# Side-chain requirements of a minibinder against a Vibrio glyoxalase

A surface that mixes hydrocarbon, charge and exposed backbone poses a difficult chemical problem: a binder must cover the nonpolar groups without stripping water from polar ones that it cannot pair. The site considered here, on a glyoxalase from Vibrio, is such a surface, assembled largely from helices and proline-containing loops.

The target sequence, which may be one domain of the protein, is: MSGQFHHISLTVSDLIVSQKFYALFGYQLERNFQDEQVTIHMLENQGSRIELFHFNGEAFTPTPEPLMTLRRMGITHFALRVSGLETFHRKLSEVTNITTIYNARLGSFRYFFCSDPDGNQIEVIEE

The starting minibinder, 65 residues long, is: MVKPEFFHKVEGNYIFPYYRSRKGEVYLLYAIYSKNIESEEEVKKVLKKYEKQLKGYAKLVEEDD

Predicted starting complex, target first:
Amino acid sequence: MSGQFHHISLTVSDLIVSQKFYALFGYQLERNFQDEQVTIHMLENQGSRIELFHFNGEAFTPTPEPLMTLRRMGITHFALRVSGLETFHRKLSEVTNITTIYNARLGSFRYFFCSDPDGNQIEVIEE
Amino acid sequence: MVKPEFFHKVEGNYIFPYYRSRKGEVYLLYAIYSKNIESEEEVKKVLKKYEKQLKGYAKLVEEDD
């Protein structure tokens, strides 16, 4: 008996802005759904998926608190594996807040953090 | 084609920067949380702090391939 990670789901303020952000990592629209209340885009890249929810035409407001930190219970970030970490670091610096590149103590991993359009923390990692 | 434009709205402790593209489509670039949005001066300071990112997202949505 086994299971496999399928996707993470994000509620977003602007579907196109978020879709173009994740397209930087190679995510492309796999399928979508839309009704009077919601539009859902499932993005796919090499077997992994990011699902975007946008709720239509209402007083949809962001949460009243800052997006998650590492000291708060719940999801703190998710990670995207890349090839060419320096290339991604330069490109993402043009569109969002990024950290410097860190070397992990365990193994030969290198990584940095950036924010997506809604402030979700993204770990960009090269193994 | 229209002249591209940045504009914003403020609701509670959030600033909502918008971009109208050359095609006339309007995008909400992202929401900016700030504890002390009591005047337009404070809003302008926050928007300037994020100016690089806002311009970056505007370029991203303007691109057609």

Nothing here is measured in a laboratory; structures and outcomes alike come from a computational model's assessment of the interface. Each design makes one edit to the best sequence so far, called the baseline, and is compared with it. The first baseline is the starting minibinder, which cannot be placed on the target with confidence.

## 1. V61->F

The edit V61->F, in the binder's helix, is predicted to weaken binding. Phenylalanine keeps the position hydrophobic but replaces a compact, branched side chain with a broad ring. The added bulk may be hard to accommodate, although neither version docks reliably enough for contacts to explain the result. V61 stays.

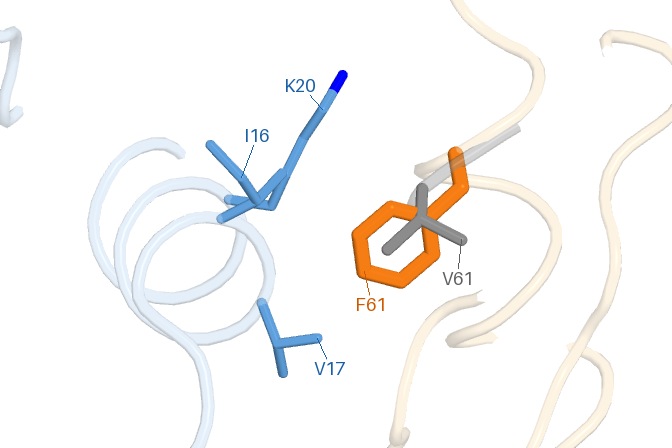
Close-up of V61->F, with the old side chain in gray, the new one in orange, and target residues I16, V17 and K20 in blue. Only one of the repeated predictions is pictured each time, with dashes for its possible hydrogen bonds; a bond that most other predictions lack is treated as absent in the text.

## 2. L60->Y

With L60->Y, at the neighbouring helix position, the modelled interface deteriorates. Tyrosine brings a rigid ring and a hydroxyl that needs either water or a bonding partner. Either could be a liability, but the binder's placement is uncertain before and after, and the baseline keeps leucine.

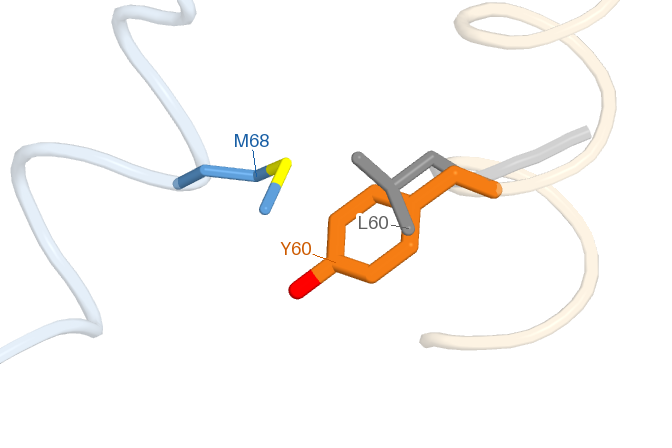
L60->Y is shown with target M68, the old binder laid onto the new pose.

## 3. L28->P

L28->P, in the binder's third strand, is predicted to be harmful. Proline has no amide hydrogen to donate and restricts the backbone, so it plausibly disturbs the strand. That inference rests on general chemistry, since neither complex has a dependable geometry. The edit is dropped.

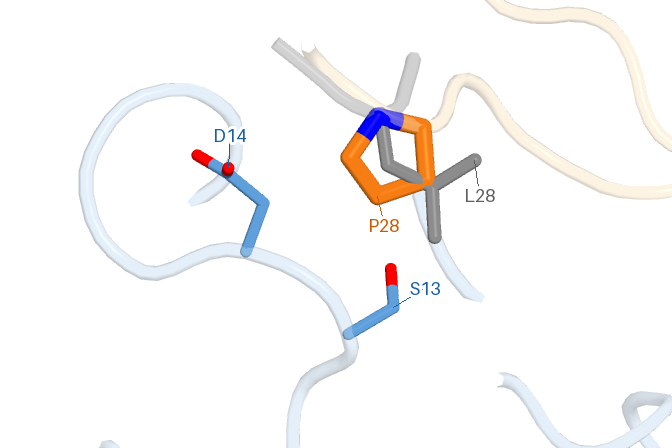
L28->P is shown with target S13 and D14.

## 4. V61->D

The design carrying V61->D is predicted to bind worse, and the starting sequence remains the baseline. Aspartate puts a negative charge at a hydrophobic helix position. No trustworthy contacts are available, but the losses with both aspartate and phenylalanine suggest a preference for a modest, nonpolar side chain.

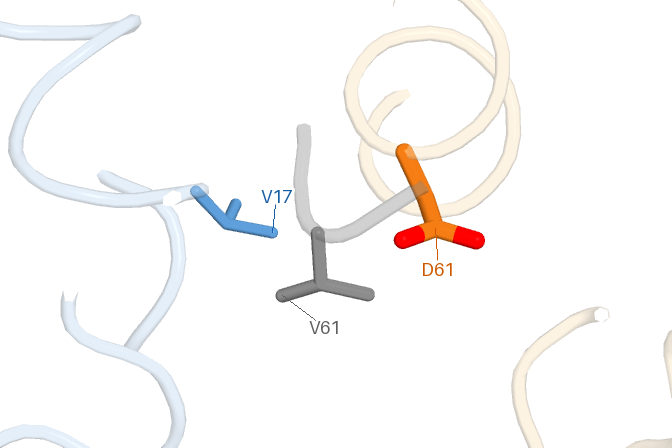
V61->D is shown with target V17, the old binder superimposed on the new pose.

## 5. L28->K

L28->K, in the third strand, is predicted to boost binding and gives the new baseline. The binder, previously without a settled position, now adopts a defined one. Its K28 rests against target S13 and forms backbone hydrogen bonds to target S13 and D14.

Leucine has the same backbone groups, so these bonds alone do not explain the gain. One reading is that lysine suits the polar, acidic surroundings better than leucine while preserving a strand geometry that proline disrupts.

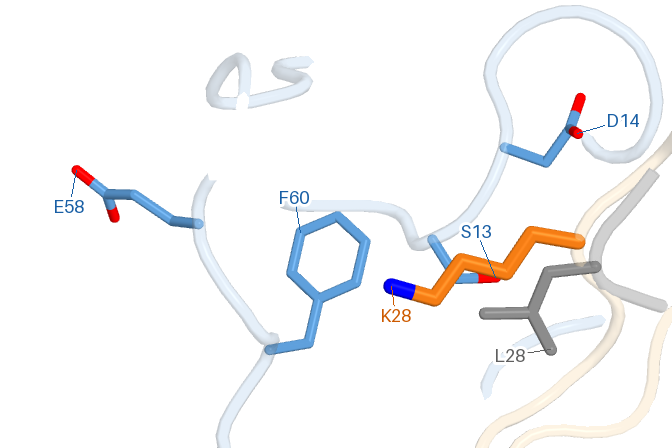
L28->K is shown with target S13, D14, E58 and F60.

## 6. G56->D

With G56->D, in the helix, predicted binding is much weaker. In the baseline, G56 only grazes target E94 and V95; with aspartate, the binder no longer has a reliable placement. Glycine may be useful because its lack of a side chain lets the helix approach closely, and an acid could also repel target E94. Glycine is retained.

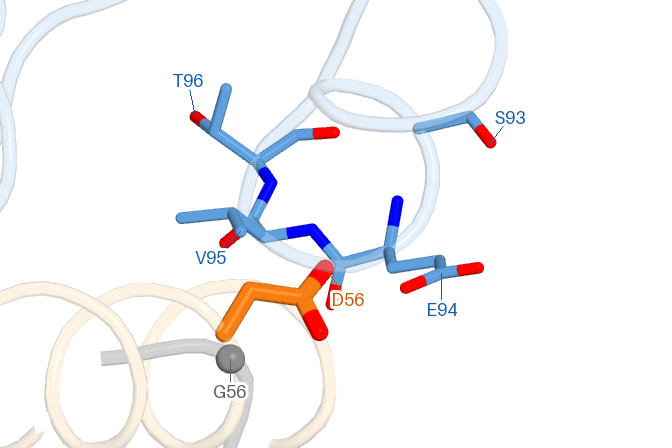
G56->D is shown with target S93, E94, V95 and T96, the variant laid onto the earlier design's pose.

## 7. Y14->F

Y14->F removes a hydroxyl from the binder's second strand and is predicted to diminish binding. Y14 lies against target P62 and hydrogen-bonds to its backbone, whereas F14 keeps no consistent contact. The salt bridge from binder K59 to target E94 also disappears. The hydroxyl probably tethers the ring to this loop, and tyrosine stays in the baseline.

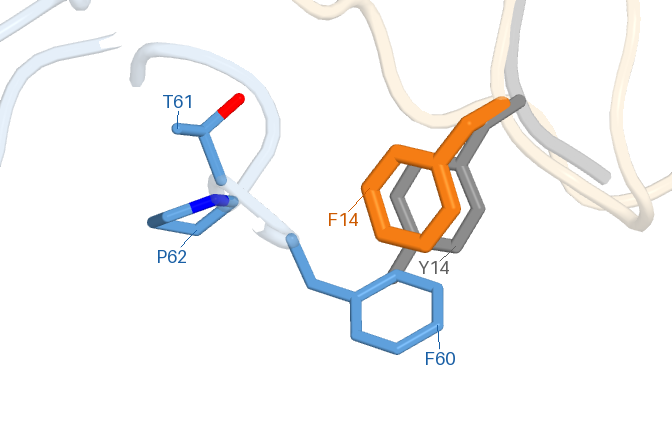
Y14->F is shown with target F60, T61 and P62.

## 8. G56->E

After G56->E, the modelled interface deteriorates sharply. The glancing contact of binder G56 with target E94 and V95 gives way to a complex with no dependable arrangement. Glutamate carries its charge one methylene farther out than aspartate, yet the extra reach brings no rescue, consistent with crowding, repulsion or both. The edit is set aside.

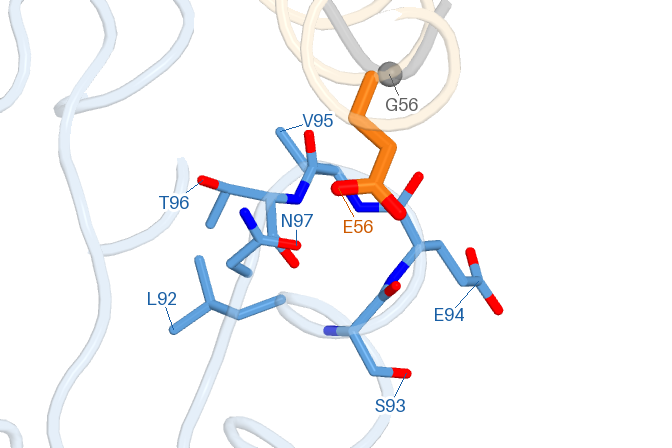
G56->E is shown with target L92 through N97, the variant superimposed on the earlier design's pose.

## 9. Y30->Q

With Y30->Q, in a binder loop, the modelled interface improves greatly, and the edit joins K28 in the baseline. Tyrosine spreads across target P117, D118 and G119, while glutamine touches only D118. Elsewhere, binder Q53 gains contact with target T96, and binder E63 forms a salt bridge with target K91. Binder Y57 loses its hydrogen bond to the backbone of target D116, and binder K59 its salt bridge with target E94.

A slimmer, flexible amide may suit this acidic turn and let the helix settle differently. The edited residue itself touches less of the target, so the extent of its own contacts is a poor guide to the outcome.

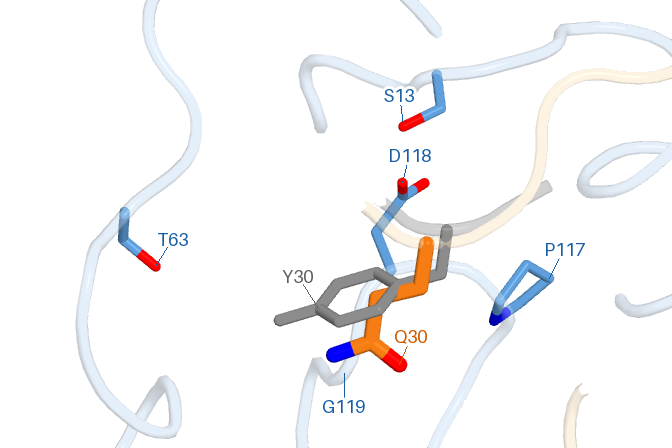
Y30->Q is shown with target S13, T63, P117, D118 and G119.

## 10. Q53->F

Q53->F, in the helix, leaves predicted binding about the same and is not adopted. Glutamine contacts target T96 and hydrogen-bonds to N97; phenylalanine leans on target P117 instead. Binder Q30 gains a hydrogen bond to the backbone of target D118, binder K59 pairs again with target E94, and binder L60 meets target V95. These gains appear merely to offset the loss of glutamine's contacts.

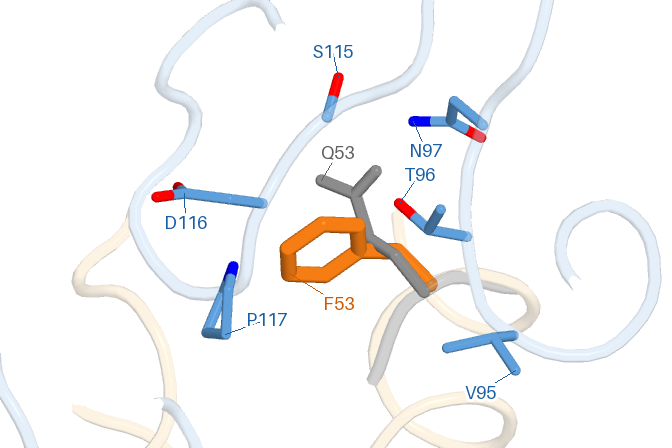
Q53->F is shown with target V95 through N97 and S115 through P117.

## 11. Q53->Y

Q53->Y is predicted to be very harmful, so glutamine remains. Tyrosine exchanges the contacts with target T96 and N97 for packing against P117 and hydrogen bonds to the backbone of D116, P117 and G119. The binder's Q30 bond and K59 salt bridge appear as they do with phenylalanine, along with a backbone hydrogen bond from binder E63 to target K20.

These contacts do not explain the loss. Because phenylalanine is tolerated, the hydroxyl is the likely cause, perhaps costing more in desolvation or strain than its bonds repay.

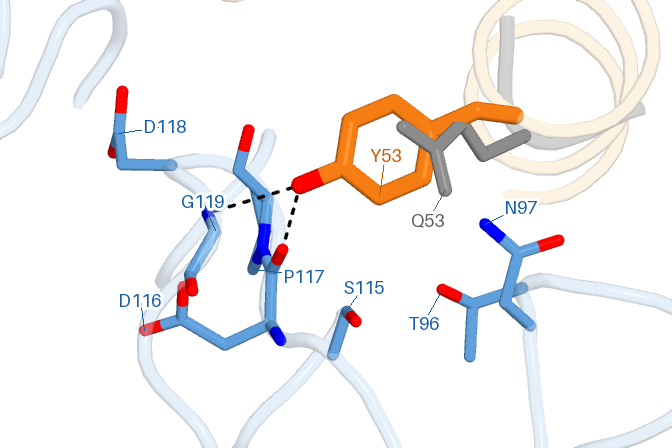
Q53->Y is shown with target T96, N97 and S115 through G119.

## 12. Y33->I

The loop edit Y33->I gives a design that is predicted to bind worse. Tyrosine lies against target P64, whereas isoleucine contacts target E65, and binder K28 regains a backbone hydrogen bond to target S13. Aromatic rings often stack well on proline, so trading that pairing for an aliphatic group beside an acid is a plausible cost. Y33 is kept.

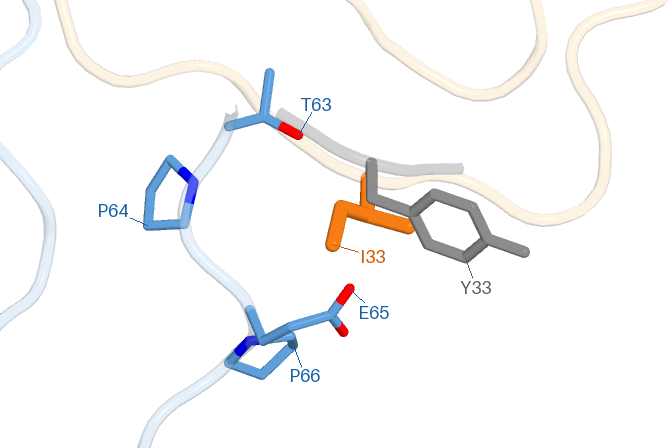
Y33->I is shown with target T63, P64, E65 and P66.

## 13. G56->S

G56->S is predicted to diminish binding severely and is not carried forward. Where glycine only brushes the target, serine hydrogen-bonds to the backbone of E94 and presses against V95. However, binder K52 loses its bond to the backbone of target S93, and binder Q53 and Y57 both lose contact with target T96.

Serine is small and neutral, so charge cannot account for all the losses at this position. The simplest inference covering serine, aspartate and glutamate is that even a short side chain obstructs the helix's approach.

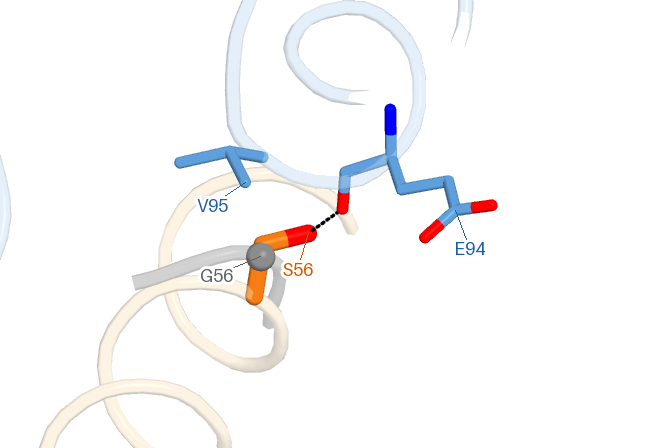
G56->S is shown with target E94 and V95.

## 14. Y57->M

With Y57->M, in the helix, predicted binding is stronger, and M57 enters the baseline alongside K28 and Q30. Tyrosine contacts target V17, F21, V95, T96, D116 and P117 and hydrogen-bonds to the backbone of S115. Methionine keeps only V17, F21 and P117, all nonpolar. Its flexible thioether chain probably conforms to this hydrophobic patch without having to accommodate a rigid ring or a hydroxyl.

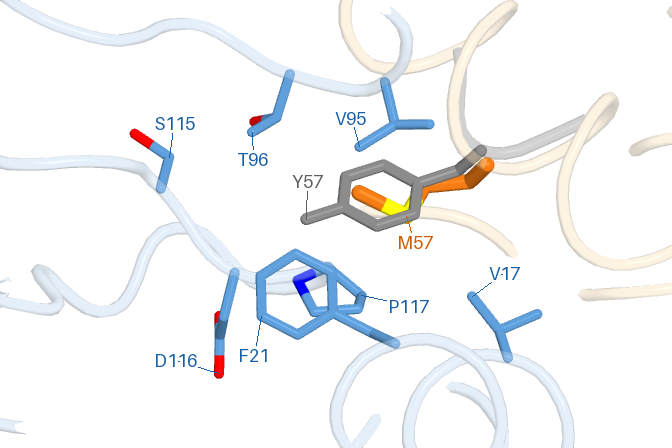
Y57->M is shown with target V17, F21, V95, T96 and S115 through P117.

## 15. K52->G

K52->G, earlier in the helix, makes predicted binding far weaker. Lysine lies along target T96 and hydrogen-bonds to the backbone of S93 and T96, while glycine makes no lasting contact. The edit removes a donor well suited to exposed carbonyls and may also loosen the helix, since glycine favors flexibility. The baseline is unchanged.

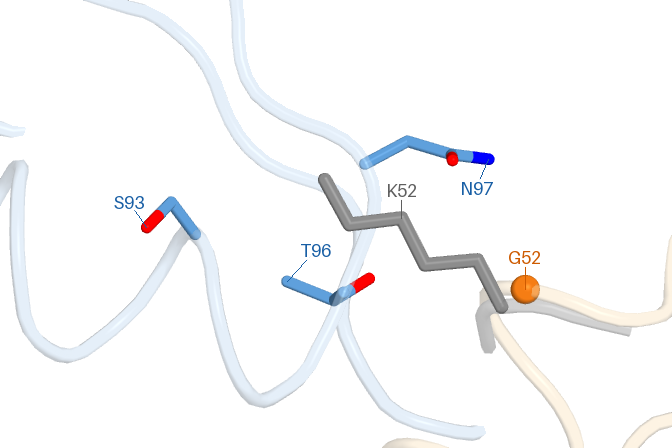
K52->G is shown with target S93, T96 and N97.

## 16. Y14->H

Y14->H is predicted to be harmless but brings no advantage, so Y14 stays. Tyrosine touches target T61 and P62 and bonds to the P62 backbone; histidine still touches P62 but bonds to the backbone of target T63. Binder F16 and K28 gain contacts with target P62 and F60, respectively, while binder K52 loses its bond to target T96. Taken with the phenylalanine result, this suggests that the position needs a ring able to hydrogen-bond to the loop.

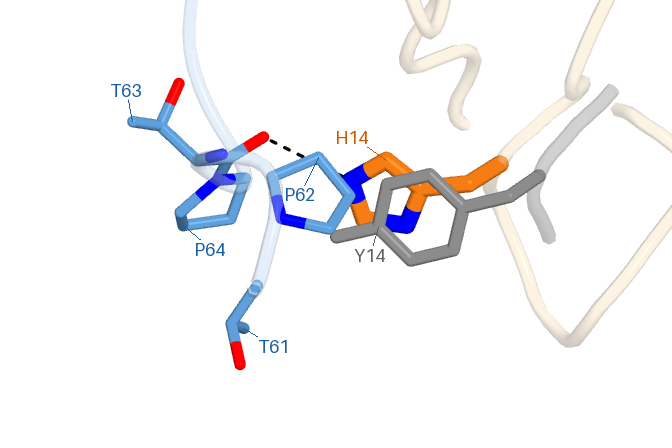
Y14->H is shown with target T61, P62, T63 and P64.

## 17. K52->S

With K52->S, the modelled interface deteriorates, and lysine is retained. Serine holds none of lysine's contacts with target S93 and T96. Binder M57 also parts from target V17, although binder K28 gains a backbone hydrogen bond to target S13. Serine is presumably too short to bridge the gap; its milder penalty relative to glycine may reflect a better-preserved helix.

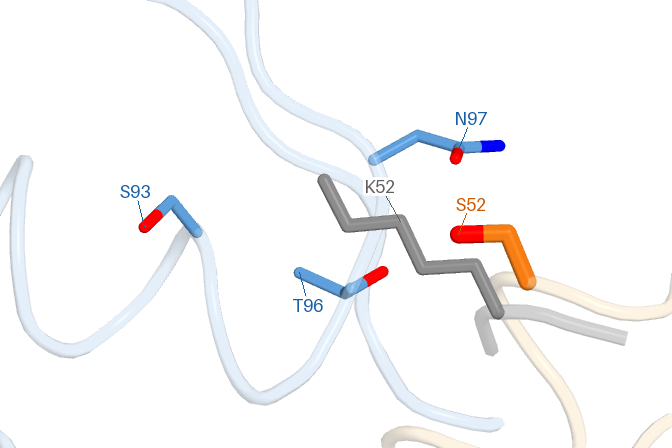
K52->S is shown with target S93, T96 and N97.

## 18. M57->V

The M57->V design is predicted to bind far worse, leaving methionine in place. Valine still meets target V17 but no longer reaches F21 or P117. Binder V61 loses contact with target V17 and K20, and binder K52 loses its bond to target T96; a new bond from binder Q30 to the backbone of target D118 does not compensate. Hydrophobicity alone seems insufficient: tyrosine and methionine both span the patch, whereas valine is short and, being beta-branched, less suited to a helix.

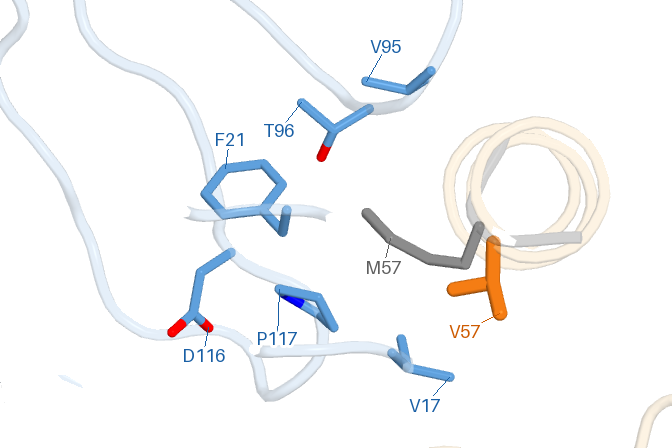
M57->V is shown with target V17, F21, V95, T96, D116 and P117.

## 19. D64->E

D64->E, near the end of the binder's helix, has no appreciable effect on predicted binding and is not kept. Aspartate only skims target K20, and glutamate finds no regular partner. Binder Y33 also loses contact with target P64, without evident cost here. Binder position 64 appears peripheral, at least for these acidic side chains.

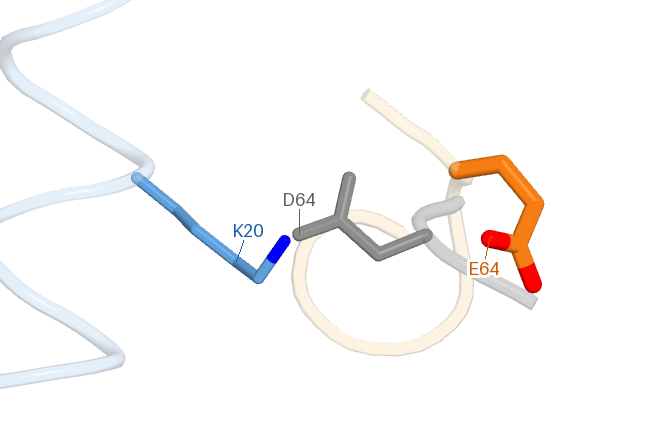
D64->E is shown with target K20.

## The resulting interface

The best sequence overall is design 14, which carries L28->K/Y30->Q/Y57->M. It is predicted to bind far better than the starting minibinder, and its interface is modelled with confidence.

Its sequence is: MVKPEFFHKVEGNYIFPYYRSRKGEVYKLQAIYSKNIESEEEVKKVLKKYEKQLKGMAKLVEEDD

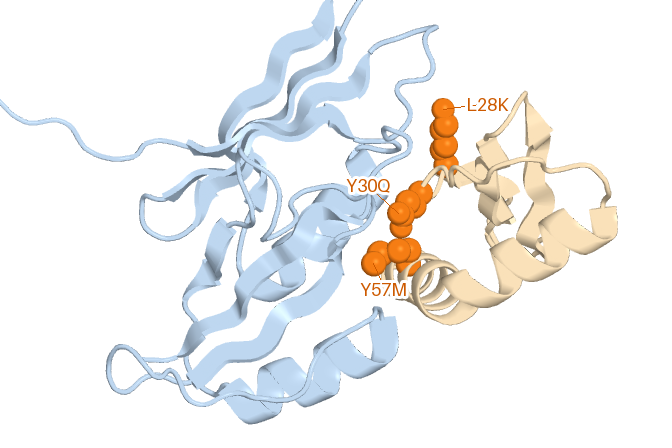
The whole final complex is shown with the target in pale blue, the binder in pale orange, and the side chains changed by L28->K/Y30->Q/Y57->M as orange spheres.

The predictions favor a helix with a nonpolar face and polar contacts on either side. Binder position 57 is best served by a long, flexible hydrophobic side chain that spans target V17, F21 and P117. Beside it, binder L60 covers target K20, F21, L24 and V95, and binder V61 meets target V17 and K20. Glycine is favored at binder position 56 and a long hydrogen-bond donor such as lysine at 52, while 53 accepts glutamine or phenylalanine. Binder K59 and E63 form salt bridges with target E94 and K91, though neither is tested by an edit.

Outside the helix, the predictions favor lysine at binder position 28, beside target S13 and D14, and glutamine at 30, against target D118. The target's P62 and P64 suit binder rings: one that can hydrogen-bond at 14, and tyrosine at 33. Binder Y27, L29 and A31 add packing whose importance is untested.

The changes to avoid in the binder, on these predictions, are adding a side chain at 56, shortening 52 or 57 until it cannot reach its partners, and placing proline at 28, phenylalanine at 14, isoleucine at 33, tyrosine at 30, 53 or 60, or a bulky ring or an acid at 61.